Researcher: The target is a thioredoxin family protein from Sulfuricurvum sp.

Target sequence: MHLLLFGTGCDSCRELAATIEEAIRRCEYTVTFEKTSDLHRMLSYGIQSTPSVVLEGKLLSVGKKLTLEEVMAAFDTANAMKTNHPVLQL

Starting binder: QEFDFDPADFREVFDSLVRKNRSKIPRSLLRRARRAIEALMEAGPFTPESDEATRERQAQLFDSALSALARIMRVIRENQ

Co-folded model of the target and the binder:
């Protein structure tokens, strides 16, 4: 799965990046973590402030720090939405 | 560390939006956006020696310019 953090390198953006990195370490998913300040991409999502998070192409948060628990839950939700067949084998 | 930005990108996007959509954008919003972008450009790009207070100020200026441009984008979309 792909996680995109929009930010500016300020303390709140760096704190959220560290929280995301910890969540990635704890989960069993393979997460590609991209950090960017690209204005065109921010505007394409309708983002009005930073930090902001996009997970699997879906806007997860805008201008808000997420807790470790919130990030982990978002990973589980995104994974469940990608997979719609795991019960076929059990 | 990948959070580098170029204030000139804001000006380029602003000028493009105004050129294509001027009649759809309230004058007060144009003024707000222009002021926010000029303040961001005056602050300049991030340098490696920037301290924390300087980075926080640039972040505040970035968010102000971003908010203004995002509002312009929303107004344009709602009037299409």
């Amino acid at each position: 799965m792909h996680l995109l953090l929009f930010g500016t390198g300020c303390d709140s953006c760096r704190e959220l990046a560290a929280t995301i990195e910890e969540a990635i370490r704890r989960c069993e998913y393979t997460v590609t973590f991209e950090k960017t300040s690209d204005l065109h991409r921010m505007l394409s999502y309708g983002i009005q402030s930073t930090p902001s998070v996009v997970l699997e192409g879906k806007l997860l948060s805008v201008g808000k720090k997420l807790t470790l628990e919130e990030v982990m839950a978002a990973f589980d939700t995104a994974n469940a939405m990608k997979t719609n067949h795991p019960v076929l084998q059990l | 560390q990948e959070f580098d930005f170029d204030p000139a990108d804001f000006r380029e996007v602003f000028d493009s939006l105004v050129r294509k959509n001027r009649s759809k954008i309230p004058r007060s919003l144009l003024r707000r956006a222009r002021r926010a972008i000029e303040a961001l450009m005056e602050a300049g790009p991030f340098t490696p020696e920037s301290d924390e207070a300087t980075r926080e100020r640039q972040a505040q200026l970035f968010d102000s310019a971003l908010s203004a441009l995002a509002r312009i984008m929303r107004v344009i979309r709602e009037n299409q």

Modeller: All structures and binding effects here are computed, not measured.

Researcher: What does F3Y do? The binder's loop residue F3 lies against target L5, G7, T8, G9, C13, K35 and T36.

Modeller: It scores below the starting design, which remains the baseline. Tyrosine keeps only target G7, T8 and G9, suggesting that the added hydroxyl stops the ring from settling as fully.

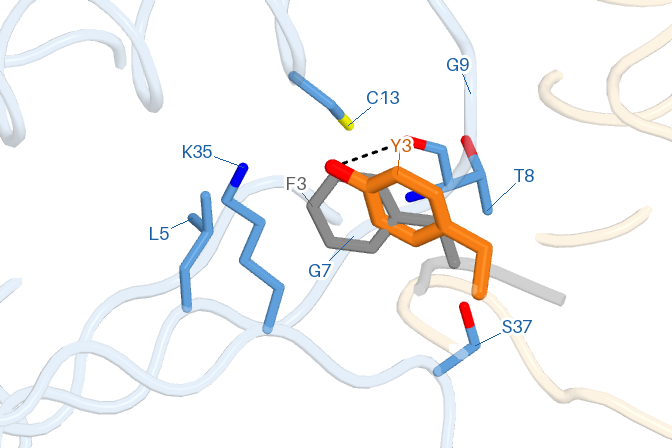
F3Y near target L5, G7, T8 and G9, with the old side chain gray, the new one orange and target residues blue. The close-ups each come from a single predicted structure, whose polar contacts are dashed; the text goes by what most predictions agree on, which may be fewer bonds.

Researcher: And E2V, R55P and F62W together? E2 grazes target K35. In helix 3, R55 sits near the like-charged target R14, and F62 contacts target T8, M42 and T50.

Modeller: They are predicted to diminish binding. V2 and P55 make no lasting contact, while W62 adds target S37 and a hydrogen bond to T50. Proline may disturb the helix, but its effect isn't isolated.

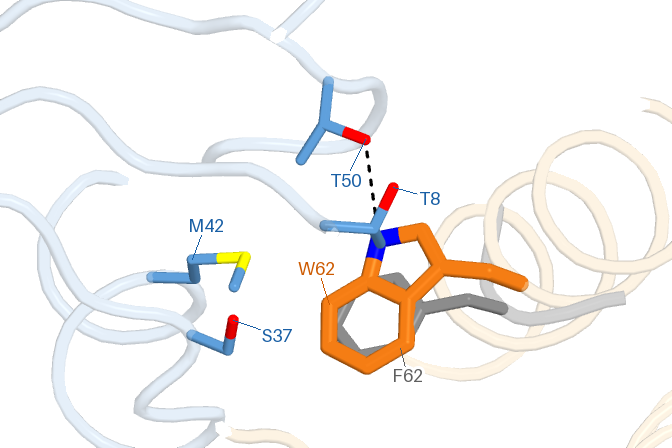
F62W beside target T8, S37, M42 and T50.

Researcher: What about D63T? D63, in helix 3, touches target S49 and hydrogen-bonds to the side chain and backbone of T50.

Modeller: This variant scores below the baseline. Threonine keeps target S49 but loses the hydrogen bonds, and binder F62 loses target T50 too. The carboxylate probably anchors this stretch of helix.

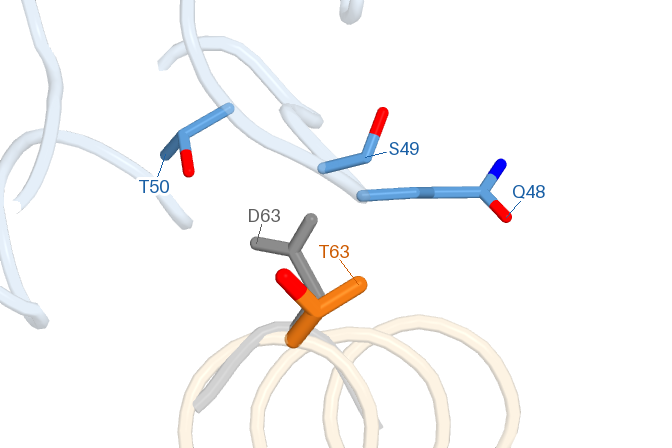
D63T with target Q48, S49 and T50.

Researcher: A turn along, L66 rests against target M42, I47, Q48 and S49. How does L66I fare?

Modeller: Predicted binding falls. Isoleucine gains target L39 and L43 but gives up I47 and S49. Both side chains are hydrophobic and equal in size, so shape is the likely issue.

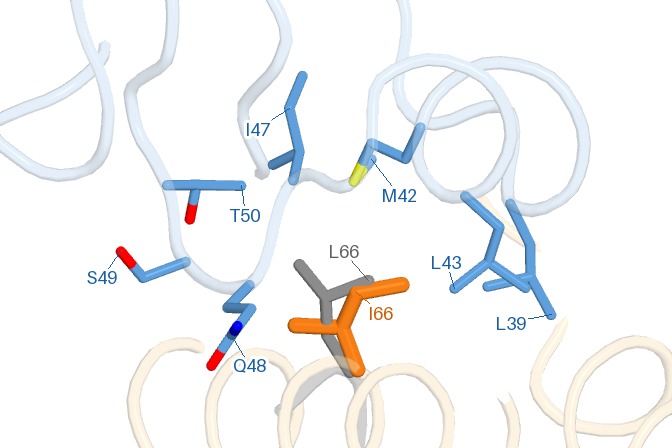
L66I among target L39, M42, L43, I47, Q48 and S49.

Researcher: What happens with Q1N? The binder's first residue only brushes target K35.

Modeller: It scores above the starting design and becomes the baseline. N1 has no stable contact, although binder F5 now meets target S37. The contacts offer no clear explanation.

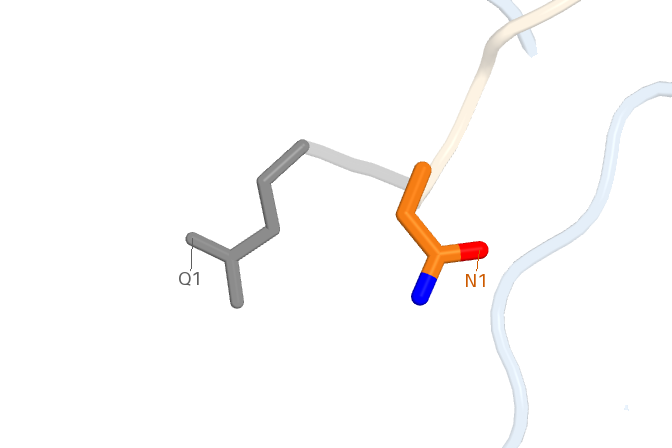
Q1N, with the old binder laid onto the new pose and no target residue close enough to draw.

Researcher: How about R55E with A59D? In this baseline, R55 forms a salt bridge with target D11 while sitting near R14. A59, in the same helix, touches target C10.

Modeller: The pair scores below the baseline. E55 bridges to target R14 but now lies near the like-charged D11. D59 keeps target C10 and hydrogen-bonds to T8. Reversing the charge seems to trade one repulsion for another, though either substitution could be responsible.

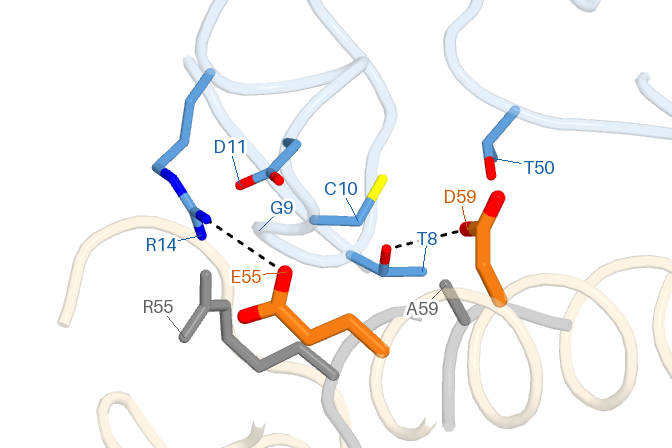
R55E and A59D near target T8, C10, D11 and R14.

Researcher: And F3H with L66T? F3 now also has a backbone hydrogen bond to target S37, and L66 spans target M42, L43 and I47 through S49.

Modeller: Predicted binding drops sharply. H3 has no persistent contact, and T66 retains only target Q48. Smaller, more polar side chains probably leave both patches poorly filled.

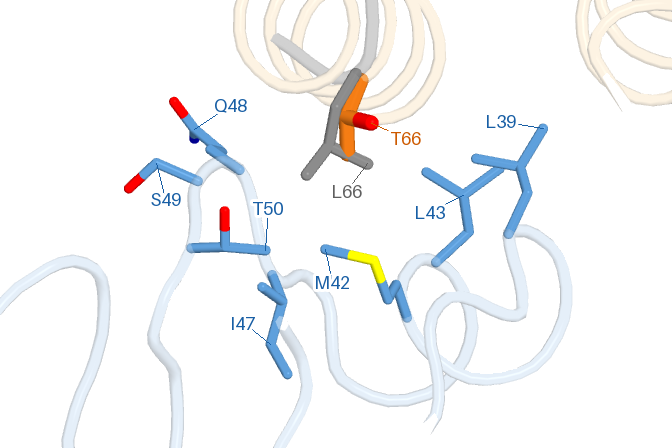
L66T with target M42, L43, I47, Q48 and S49.

Researcher: What does D9P do? D9, in helix 1, just reaches target L39.

Modeller: It is predicted to diminish binding. Proline sits more firmly against target L39, but binder F3 loses its hydrogen bond to target S37, and binder L66 loses target L43. The rigid ring may shift the neighboring loop.

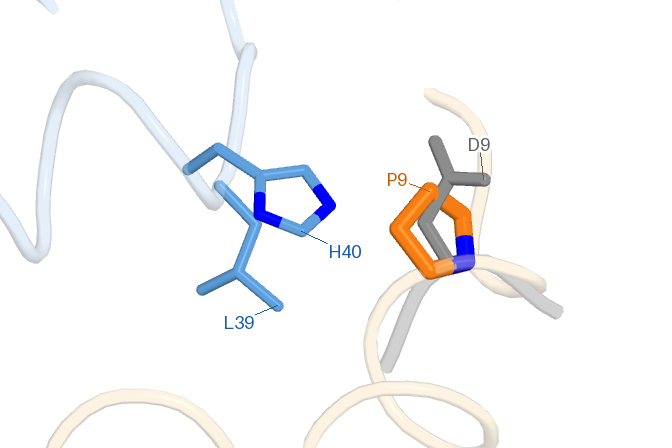
D9P beside target L39 and H40.

Researcher: Farther along helix 3, L69, A70 and M73 touch target L39, Q48 and L43, respectively. What about L69F, A70P and M73K?

Modeller: That variant scores far below the baseline. F69 adds target L43 and P70 keeps Q48, but K73 hardly reaches L43. A proline within the helix and a charge beside a target leucine are both plausible costs.

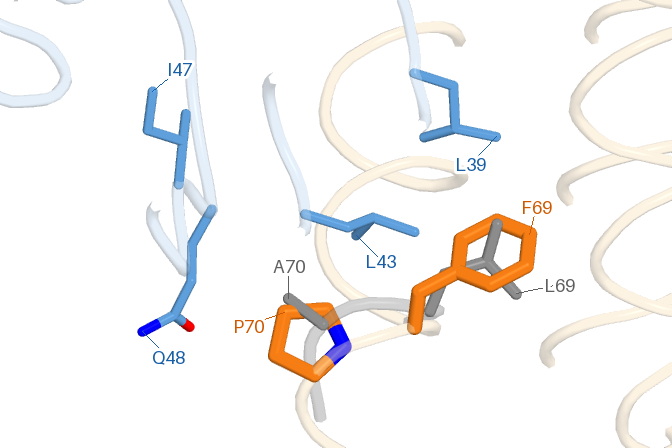
L69F and A70P near target L39, L43 and Q48.

Researcher: And R55L with L66M? These replace the salt bridge to target D11 and the leucine against target M42 through S49.

Modeller: Together they are predicted to diminish binding greatly. L55 only skims target G9, C10 and R14. M66, like isoleucine earlier, gains target L39 but loses I47 and S49. That shift and the missing salt bridge may both contribute.

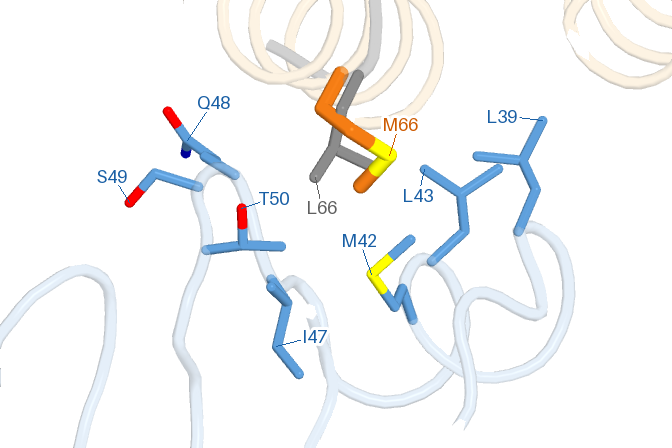
L66M among target L39, M42, L43, I47, Q48 and S49.

Researcher: How do D9N, V13G and E52Q fare? In helix 1, D9 grazes target L39, and V13 contacts target L39 and H40. In helix 3, E52 lies against the like-charged target D11.

Modeller: They score far below the baseline. Q52 hydrogen-bonds to target D11 and N9 still grazes L39, but G13 loses H40 and most of its hold on L39. Glycine removes hydrophobic surface and can loosen a helix, which may outweigh the relieved repulsion.

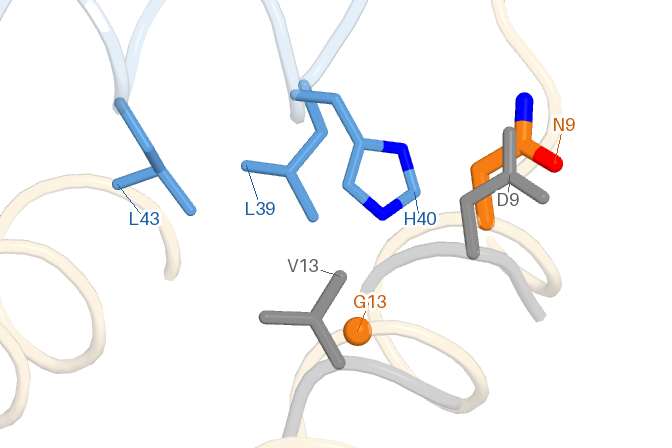
V13G and D9N near target L39, H40 and L43.

Researcher: What about F3K, F10V and F62K? F3 occupies the patch around target L5 and G7, F10 in helix 1 meets target L39, and F62 covers target T8, S37, M42 and T50.

Modeller: The predicted loss is large. K3 keeps just the backbone hydrogen bond to target S37, K62 touches only T8, and V10 still meets L39. Flexible, charged lysines are probably poor replacements for flat, nonpolar rings here.

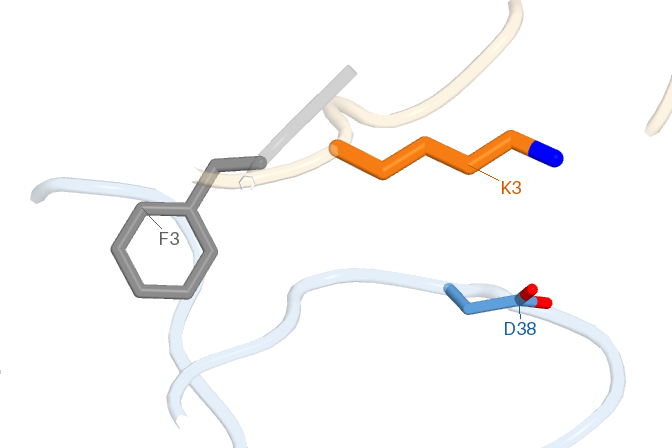
F3K near target D38, with the old binder laid onto the new pose.

Researcher: And D4V, A59G and Q60R? D4, in the loop, brushes target S37. A59 touches target C10, and Q60 has no regular partner.

Modeller: This combination is predicted to boost binding, and all three substitutions enter the baseline. V4 and G59 merely graze target S37 and T8, respectively, and R60 makes no lasting contact. Binder F3 loses its bond to target S37, but binder N1 now touches target E34 and hydrogen-bonds to the backbone of F33 and K35. Better seating along that strand might explain the gain, though no single substitution can be credited.

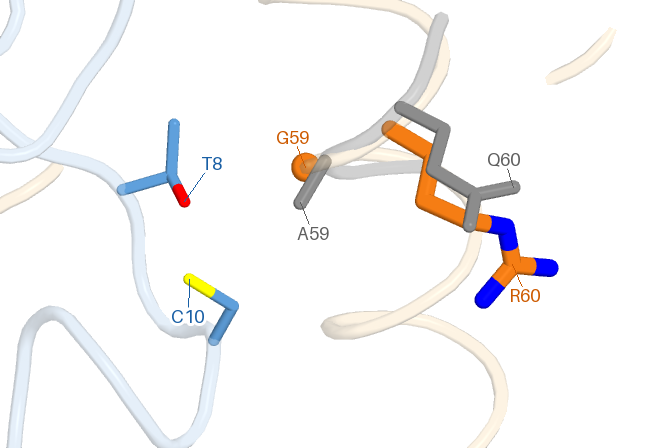
A59G and Q60R near target T8 and C10.

Researcher: What does V4Y do, given that V4 only skims target S37?

Modeller: It scores about level with the baseline, so valine stays. Y4 hydrogen-bonds to target S37 through its backbone, and the larger side chain apparently adds little.

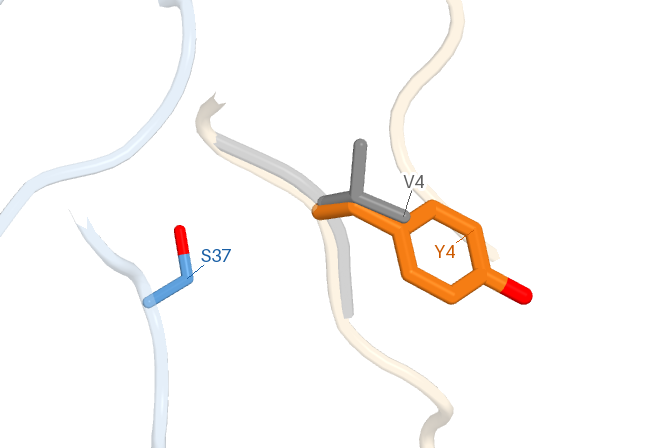
V4Y beside target S37.

Researcher: How about F46L with D63S? F46, in a binder loop, contacts target G9, and D63 still hydrogen-bonds to target T50.

Modeller: The variant falls far below the baseline. L46 only brushes target T8, and S63 hardly reaches T50. Binder F62 loses target T50, and binder R55 loses a hydrogen bond to the backbone of target G9. Serine is probably too short to replace aspartate, though F46L may share the cost.

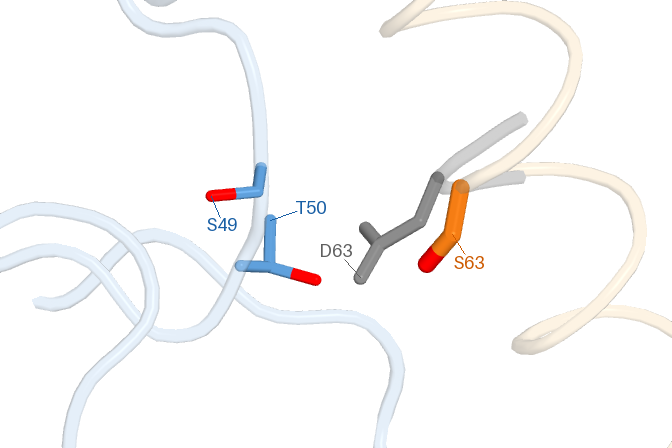
D63S with target S49 and T50.

Researcher: And E56Q with D63T? E56, in helix 3, touches target C10 and D11 and hydrogen-bonds to the D11 backbone despite their like charges. D63 holds target T50.

Modeller: They are predicted to diminish binding sharply. Q56 hydrogen-bonds to target D11 but loses its backbone and C10. T63 keeps only target S49, and binder R55 leaves target G9. D63T scored lower alone on the starting design, so it probably accounts for part of this.

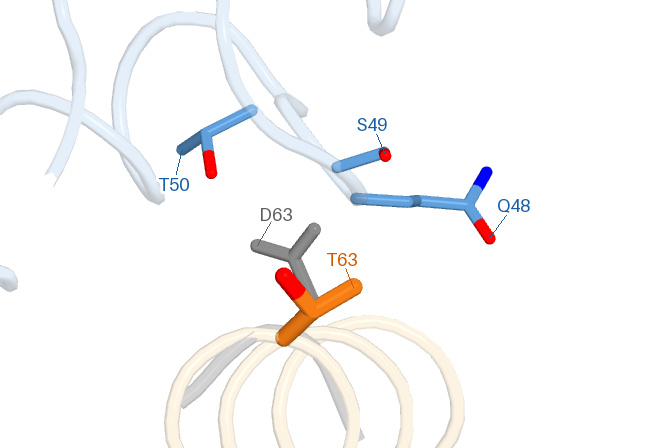
D63T beside target Q48, S49 and T50.

Researcher: What about F5Y with E56N? F5, in the loop, rests on target S37, and E56 meets target C10 and D11.

Modeller: The pair scores above the baseline and is kept. Y5 stays on target S37. N56 preserves the C10 and D11 contacts, including the backbone bond, and adds a hydrogen bond to the target D11 side chain. Binder R55 also settles against target R14. Replacing repulsion with a hydrogen bond plausibly helps, although F5Y may contribute.

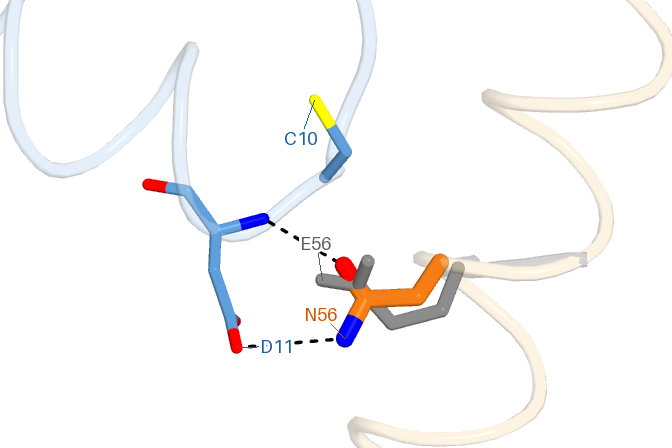
E56N with target C10 and D11.

Researcher: Which design is best overall?

Modeller: That last variant, carrying Q1N, D4V, F5Y, E56N, A59G and Q60R. It scores far above the start, with a confidently predicted interface.

Final binder: NEFVYDPADFREVFDSLVRKNRSKIPRSLLRRARRAIEALMEAGPFTPESDEATRNRQGRLFDSALSALARIMRVIRENQ

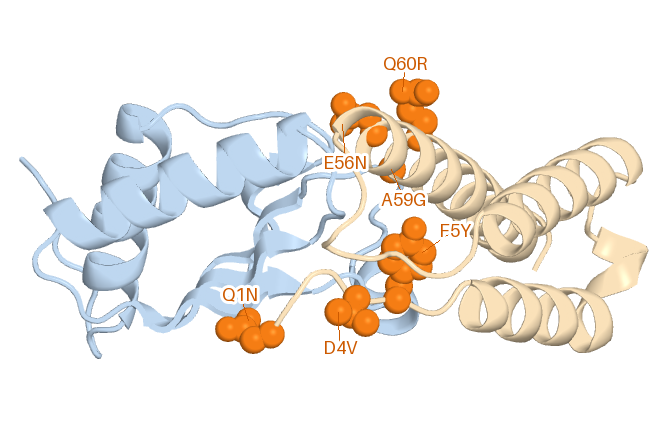
The final complex, with the target pale blue, the binder pale orange and side chains that differ from the start as orange spheres.

Researcher: What does this target want from a binder?

Modeller: The predictions favor phenylalanine at binder position 3, against target L5, G7 and T8, with the preceding residues hydrogen-bonded to the K35 backbone. They also favor leucine at 66, reaching target I47 and S49, and aspartate at 63, bonded to target T50. Single substitutions at each of these three positions score lower.

Combined substitutions give less certain support for F62 over target T8 and M42, F46 at target G9, and nonpolar F10, V13, L69 and M73 around target L39 and L43. Beside target D11, the best model has a short, neutral amide at 56 and retains arginine at 55.

The predictions argue against prolines in the contacting helices, against charged or small polar replacements for the hydrophobic anchors, and against giving up the hydrogen bonds to target T50.